The target is an anti-anti-sigma factor from Intrasporangiaceae.

Target sequence: MHDFSVGLSTDRGVAHVRLAGELDLAASDLFEPVVGQVLWLGVPRVWVELDRLWFCDVAGVRQLVDAYQRWREHGLAVGLRGARSPVRQVFTLTGHGHLLGVPSTDL

Starting nanobody, numbered sequentially along the chain: QVQLQESGGGLVQAGGSLRLSCVASGRIDDLYVMVWFRQAPGKERKFVAAILGGGTSYAESVKGRFTISRDNAKNTVHLQMNSLKPEDTAVYYCHSRKLDSGPRYWGKGTQVTVSS

Co-folded model of the target and the binder:
């Protein structure tokens, strides 16, 4: 847990969720409130910035997939970007590598 | 259960090179991420480099100068450190864990001191 941080900022109607460190099950207490805060902001788009994550385990991938789905269900355009090799490999191994590609829309 | 032992630290002049090794006492495979962290005096422990399977990642401050590699036959991970700077001075720790949840393993660290 101590090696994880999350920041939320907005710029011109876009939320930016910036993750750093290691995302695993222990991160839930910090990450879940931010998922809700993004919904409360009422913005049409969220970018999840992964370039400062050095690792993400299977539980971490599940947390990101769940957030992605929840935001999409509320009508947000969602993108995950900046993932580095260890994080990208875990997404691929768990069958979610497609979420790390080019966003389906450029809203 | 895994125990990690670092070696290869020492005193080196700026511009020099060192090669760190971390030997694991227990079976590790390509489902273990192997990581180097470092901690300078009075500072927080910081990520340096990671390897999982064939994929690698580096902190921006060391990219291009450090290379992480892994020898699964010897249960060893290496950190080749070139073009060392005084700001690279730190205790370097080897760290590991599996992709699934499970215990985290830390070595006791090896001191690297870079003099100008």
């Amino acid at each position: 847990m101590h090696d994880f941080s999350v920041g939320l900022s907005t710029d011109r109607g876009v939320a930016h969720v910036r993750l750093a460190g290691e995302l695993d099950l222990a991160a839930s207490d910090l990450f879940e409130p931010v998922v809700g805060q993004v919904l409360w902001l009422g913005v049409p788009r969220v970018w999840v910035e992964l370039d400062r994550l050095w690792f993400c385990d299977v539980a971490g991938v599940r947390q990101l997939v769940d957030a992605y789905q929840r935001w999409r269900e509320h009508g947000l355009a969602v993108g995950l970007r900046g993932a580095r090799s260890p994080v990208r490999q875990v997404f691929t191994l768990t069958g979610h590598g497609h979420l790390l590609g080019v966003p389906s829309t450029d809203l | 259960q895994v125990q990690l032992q670092e070696s290869g630290g020492g005193l080196v002049q700026a511009g020099g090179s060192l090669r760190l090794s971390c030997v694991a006492s227990g079976r590790i495979d390509d489902l273990y991420v192997m990581v180097w962290f470092r901690q300078a005096p009075g500072k927080e422990r910081k990520f340096v480099a990671a390897i999982l399977g064939g994929g690698t990642s580096y902190a921006e401050s060391v990219k291009g100068r450090f290379t992480i590699s892994r020898d699964n036959a010897k249960n060893t991970v290496h950190l080749q450190m070139n073009s060392l700077k005084p700001e690279d001075t730190a205790v370097y720790y080897c760290h590991s864990r599996k992709l699934d949840s499970g215990p985290r393993y830390w070595g006791k660290g090896t001191q690297v001191t870079v003099s100008s």

Every structure and binding outcome here was computed, and none was measured.

The first variant made four substitutions in the binder: V to T at position 33, S to V at 57, Y to F at 58 and R to K at 97. It came out far behind the reference, here the starting design, in the prediction. V33 had packed on target F55, S57 on target P86, and Y58 had hydrogen-bonded to the backbone at its contact with target R84. R97 had formed salt bridges with target E22, D24 and D57. The variant had no reliable pose, and no single substitution could be blamed.

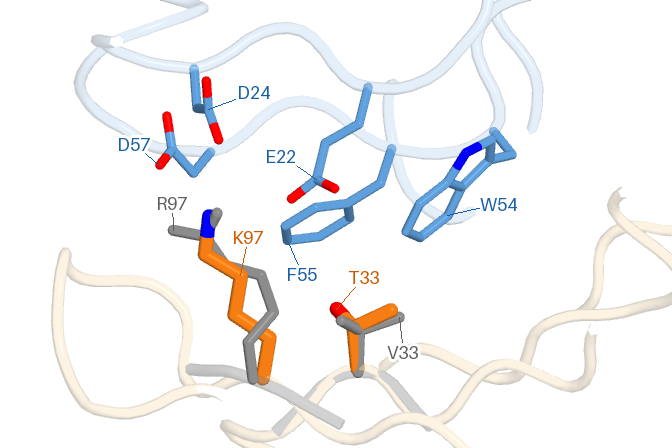
R to K at 97 and V to T at 33, laid onto the reference pose near target E22, D24, W54, F55 and D57, with old side chains gray, new ones orange and target residues blue. Here and below, any dashes link polar atoms that lie close in one sampled model; the text goes by what most predictions agree on, which may be fewer bonds.

G to D at position 55, in CDR2, was predicted to weaken binding greatly. The glycine had only grazed target S85 and Q89, so lost contacts explained little. The loop may have needed glycine's flexibility or tolerated a charge poorly.

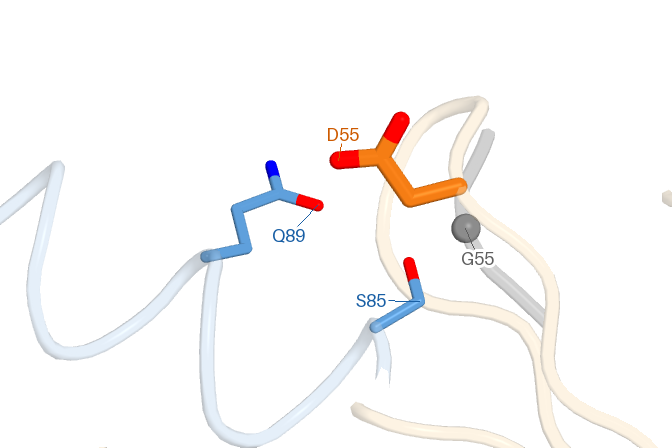
G to D at 55, near target S85 and Q89.

With R to G at position 97, in CDR3, the design fell far behind in the prediction. Arginine had paired with the target's acidic patch of E22, D24 and D57 while packing on F55. Glycine offers neither charge nor a packing surface, which probably explained why no dependable pose remained.

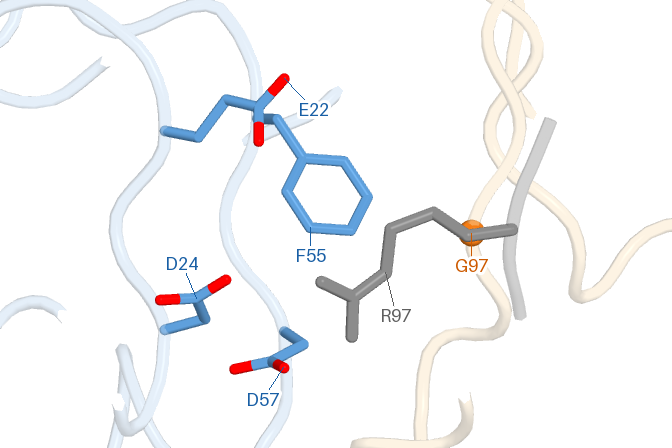
R to G at 97, near target E22, D24, F55 and D57.

L to K at position 99 was predicted to weaken binding sharply. This CDR3 leucine had rested on target F55 and made a backbone-to-backbone hydrogen bond with target V58. Lysine keeps those backbone atoms, so the likelier problem was a charge placed against a nonpolar surface.

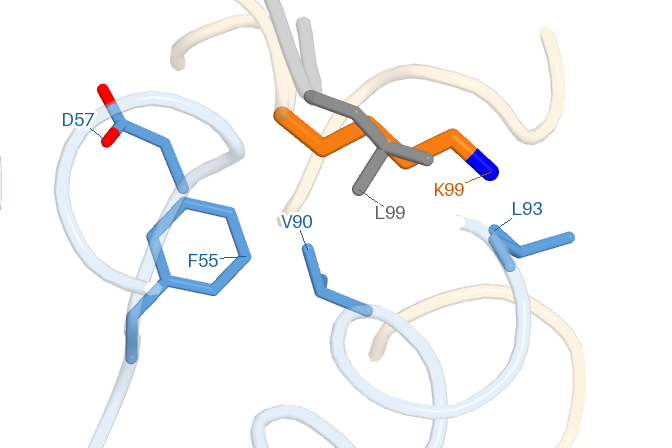
L to K at 99, near target F55, D57, V90 and L93.

The next variant combined L to A at position 52, G to K at 55, L to G at 99 and S to P at 101, and came out far behind in the prediction. Binder L52 had packed on target P86 and Q89, and S101 had brushed target D57. Trimming both leucines removed nonpolar surface, while the glycine and proline changes could have reshaped the loops. These effects could not be separated.

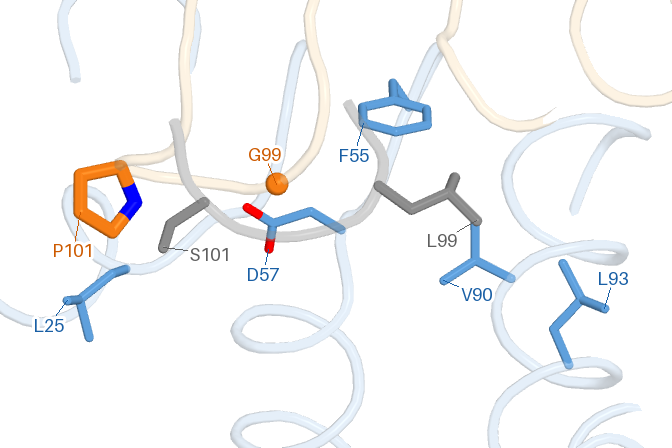
L to G at 99 and S to P at 101, laid onto the reference pose near target F55, D57, V90 and L93.

L to Y at position 52, Y to W at 58, L to Q at 99 and S to N at 101 were together predicted to weaken binding greatly. No trustworthy pose emerged. Larger rings may have crowded CDR2 near target R84, P86 and Q89, or glutamine may have been too polar for target F55.

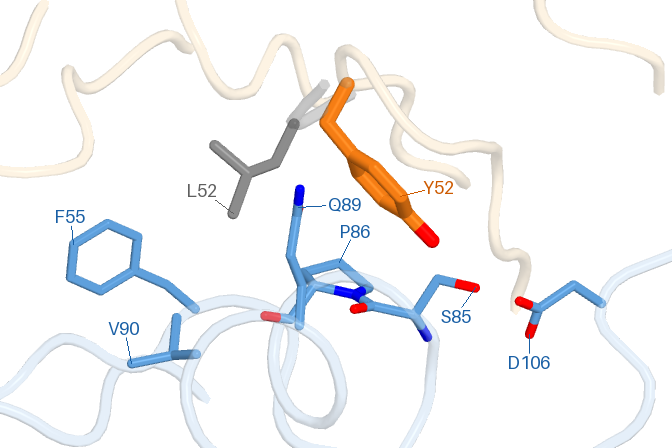
L to Y at 52, near target F55, S85, P86, Q89 and V90.

On its own, L to N at position 99 left the design far behind in the prediction. Asparagine is uncharged and close to leucine in size, which suggested that polarity alone was unwelcome where leucine had met target F55.

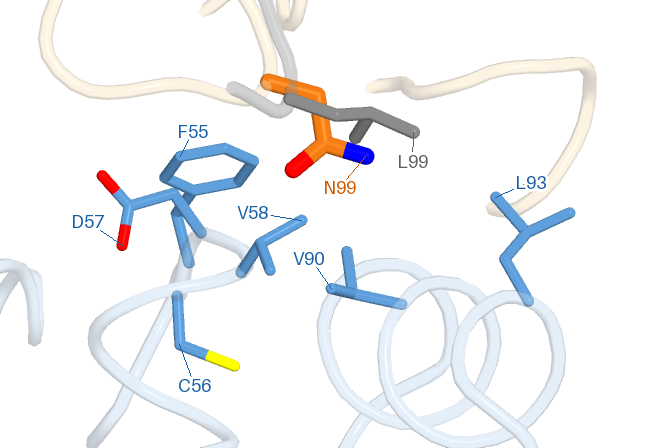
L to N at 99, near target F55, D57, V58, V90 and L93.

S to N at position 57 left predicted binding about the same. Serine had packed on target P86, whereas asparagine lay against target R84 and hydrogen-bonded to the backbone of S85. The exchange appeared to be an even one, and the reference kept serine.

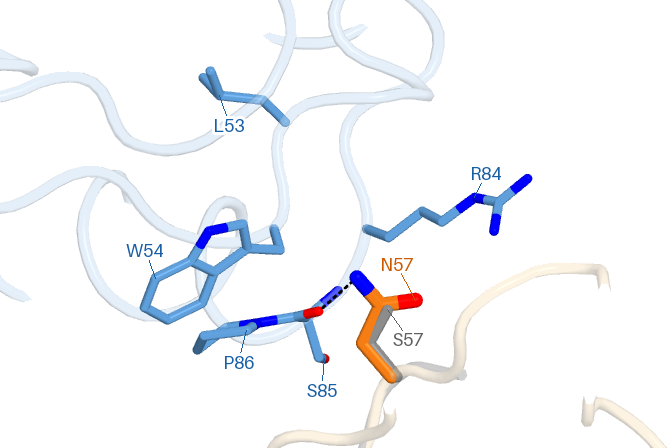
S to N at 57, near target R84, S85 and P86.

R to Y at position 97 was predicted to weaken binding severely. Tyrosine could in principle pack on target F55, but it cannot form arginine's salt bridges with E22, D24 and D57. Bulk without positive charge seemed insufficient.

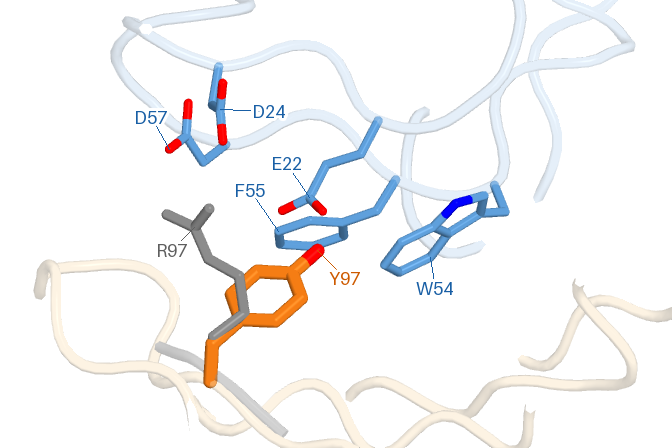
R to Y at 97, laid onto the reference pose near target E22, D24, F55 and D57.

A variant with G to D at position 53, G to S at 55, Y to S at 58 and R to L at 104 came out far behind in the prediction. Binder R104 had formed salt bridges with target E22 and D24, which leucine cannot do. CDR2 also lost glycines lying beside target Q89, so the cause remained open.

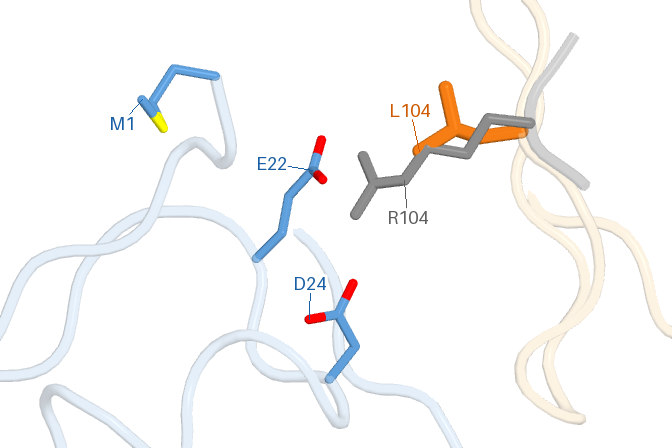
R to L at 104, near target M1, E22 and D24.

Y to W at position 32, V to F at 33, G to D at 54 and R to G at 97 were jointly predicted to weaken binding greatly. Binder Y32 had made no lasting contact, and G54 had only skimmed target Q89. Removing R97 had already been enough to lose the pose, so little could be learned about the other substitutions.

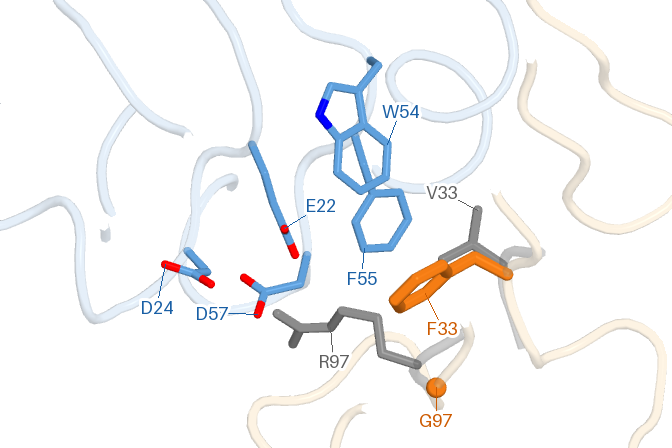
R to G at 97 and V to F at 33, laid onto the reference pose near target E22, D24, W54, F55 and D57.

Combining V to Y at position 33, T to P at 56, S to T at 57 and R to F at 97 put the design far behind in the prediction. The arginine's salt bridges to the target's acidic patch were again given up, a plausible cause, although proline could also have distorted CDR2.

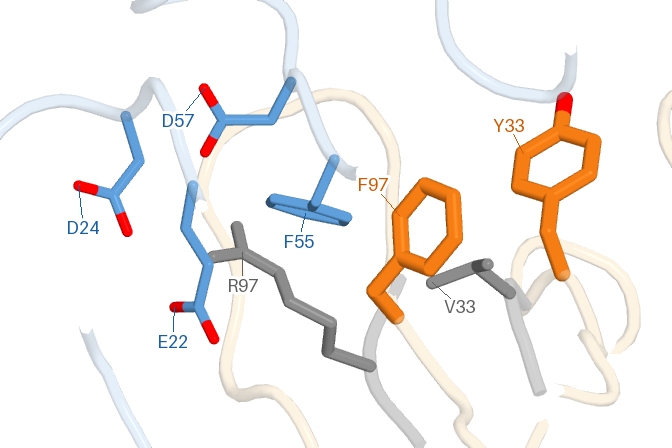
R to F at 97 and V to Y at 33, near target E22, D24, F55 and D57.

T to V at position 56 came out level with the reference in the prediction and was not kept. Both of these similarly shaped side chains made only glancing contact with target S85, so the hydroxyl apparently mattered little.

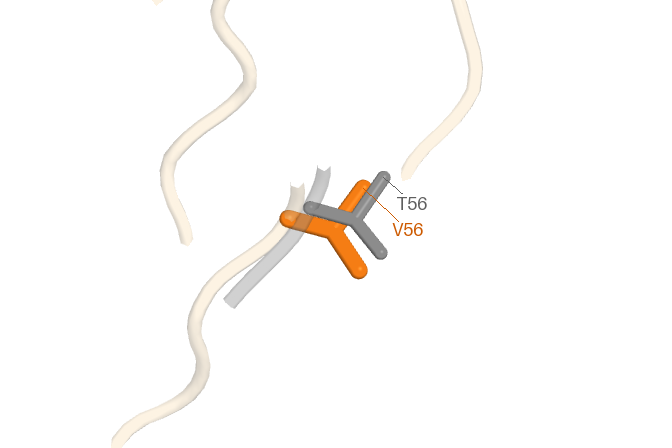
T to V at 56, with no target residue close enough to draw.

G to Q at position 54 also made no clear difference to predicted binding. Glutamine, like glycine, stayed at the fringe of target Q89. Binder R45 picked up packing against target M1 without evident benefit, and the reference was unchanged.

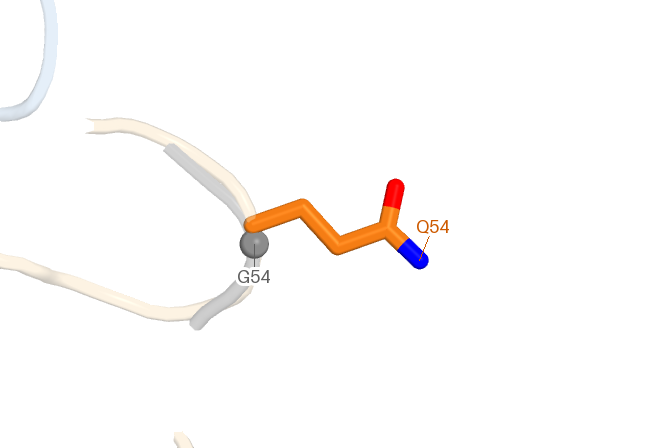
G to Q at 54, with no target residue close enough to draw.

V to K at position 33, in CDR1, was predicted to weaken binding greatly. Valine had supplied a nonpolar partner for target F55. Lysine probably brought a charge into a place where it could not easily stay hydrated.

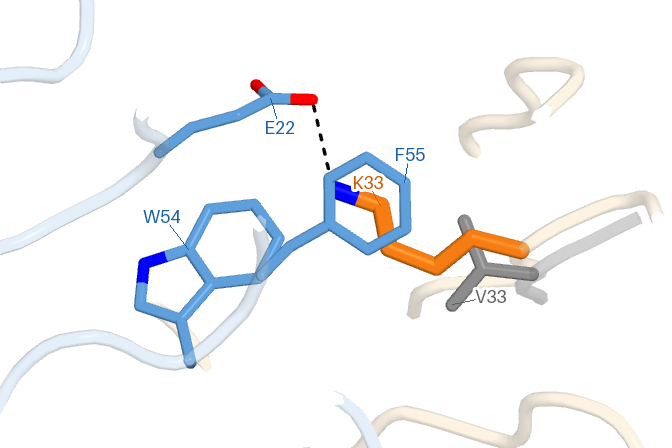
V to K at 33, near target E22, W54 and F55.

With V to F at position 33 alone, the design came out ahead in the prediction. Phenylalanine kept the contact with target F55 and also reached P86 and V90, apparently filling a hydrophobic space that valine had left partly empty. This seemed to outweigh the loss of binder L52's packing on target Q89 and binder R97's contacts with target D57. The variant became the reference.

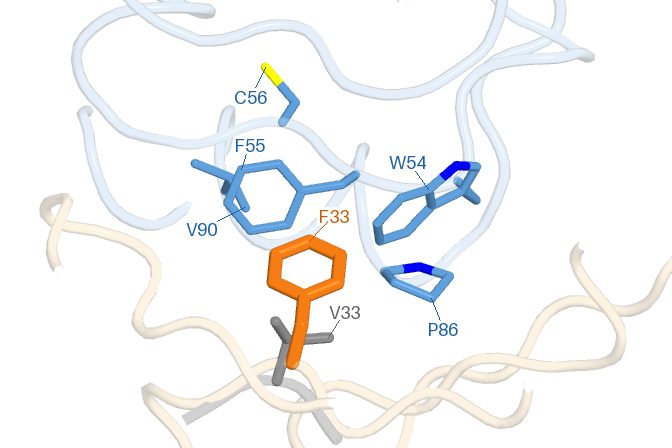
V to F at 33, near target W54, F55, P86 and V90.

R to K at position 104 tied with this new reference in the prediction. Arginine had packed on target H2 and formed salt bridges with E22 and D24, which lysine only approached. Binder K63 meanwhile gained a contact with target L107. Those salt bridges therefore seemed dispensable, at least with the positive charge retained, but the reference kept arginine.

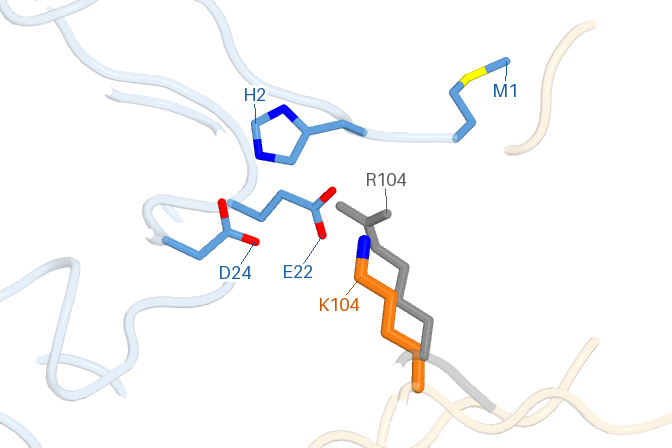
R to K at 104, near target M1, H2, E22 and D24.

L to G at position 31, Y to W at 32, R to G at 97 and G to A at 102 together fell far behind in the prediction. Of the residues replaced, only R97 had held steady contacts, with target E22, D24 and F55. Its loss was the likeliest cause, even with F33 present.

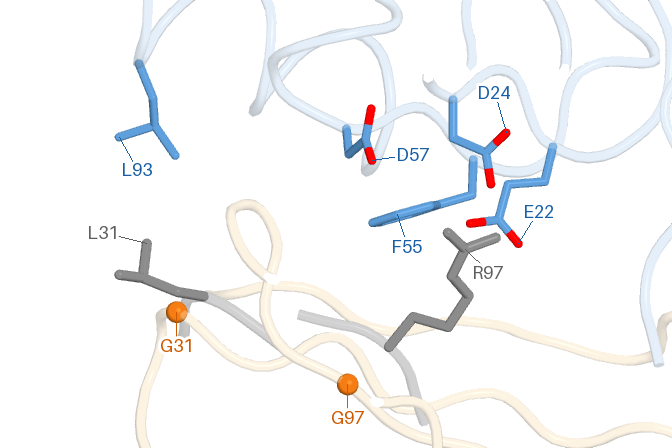
R to G at 97 and L to G at 31, near target E22, D24, F55, D57 and L93.

A variant with A to T at position 50, G to Q at 54, L to A at 99 and D to N at 100 was predicted to strengthen binding and became the reference. Threonine packed on target W54, which alanine had only brushed. Binder A99 preserved the backbone hydrogen bond with target V58, suggesting that a small nonpolar side chain could suffice there. Binder Q54 and N100 remained peripheral, though N100 removed a negative charge from a loop facing acidic target residues. Binder Y58 lost its hydrogen bond with target R84. The gain could not be assigned to any one substitution.

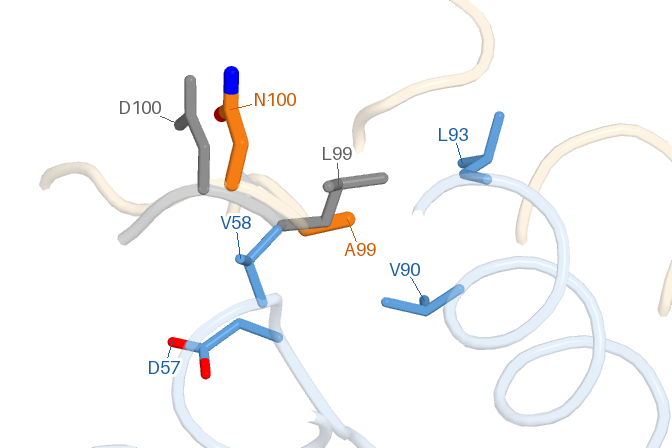
L to A at 99 and D to N at 100, near target D57, V58, V90 and L93.

That variant was the best overall, carrying F33, T50, Q54, A99 and N100. It came out far ahead of the starting design in the prediction, with moderate confidence in its modelled interface.

Final sequence: QVQLQESGGGLVQAGGSLRLSCVASGRIDDLYFMVWFRQAPGKERKFVATILGQGTSYAESVKGRFTISRDNAKNTVHLQMNSLKPEDTAVYYCHSRKANSGPRYWGKGTQVTVSS

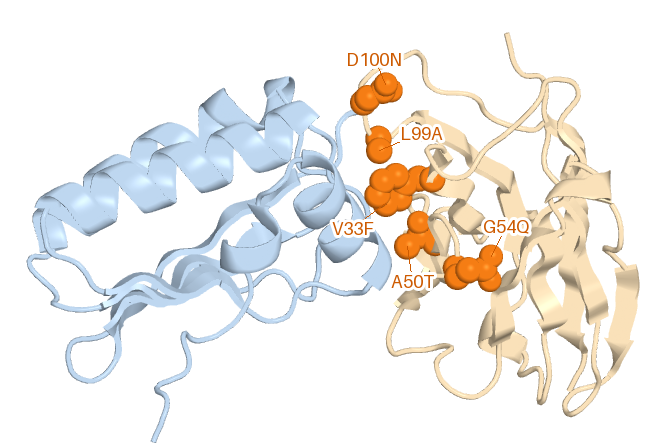
The final complex, with the target pale blue, the binder pale orange and side chains that differ from the start as orange spheres.

The predictions favored a binder that covered the target's exposed hydrophobic residues while answering the acidic patch beside them. At binder position 33, phenylalanine did best, spanning target F55, P86 and V90. Binder V35, F37, F47, T50 and H95 surrounded target W54, and L52 lay against target P86 and Q89, although these positions were not tested singly.

Arginine was favored at position 97, where in the final model it paired with target E22, D24 and D57 and packed on F55. Position 104 accepted either arginine or lysine. Position 99 suited a nonpolar residue, leucine or alanine, with its backbone bonded to target V58. Positions 54, 56 and 57 tolerated modest uncharged substitutions. The changes to avoid, as modelled, were replacing R97, placing lysine at 33, placing lysine or asparagine at 99, and exchanging the binder's G55 for aspartate.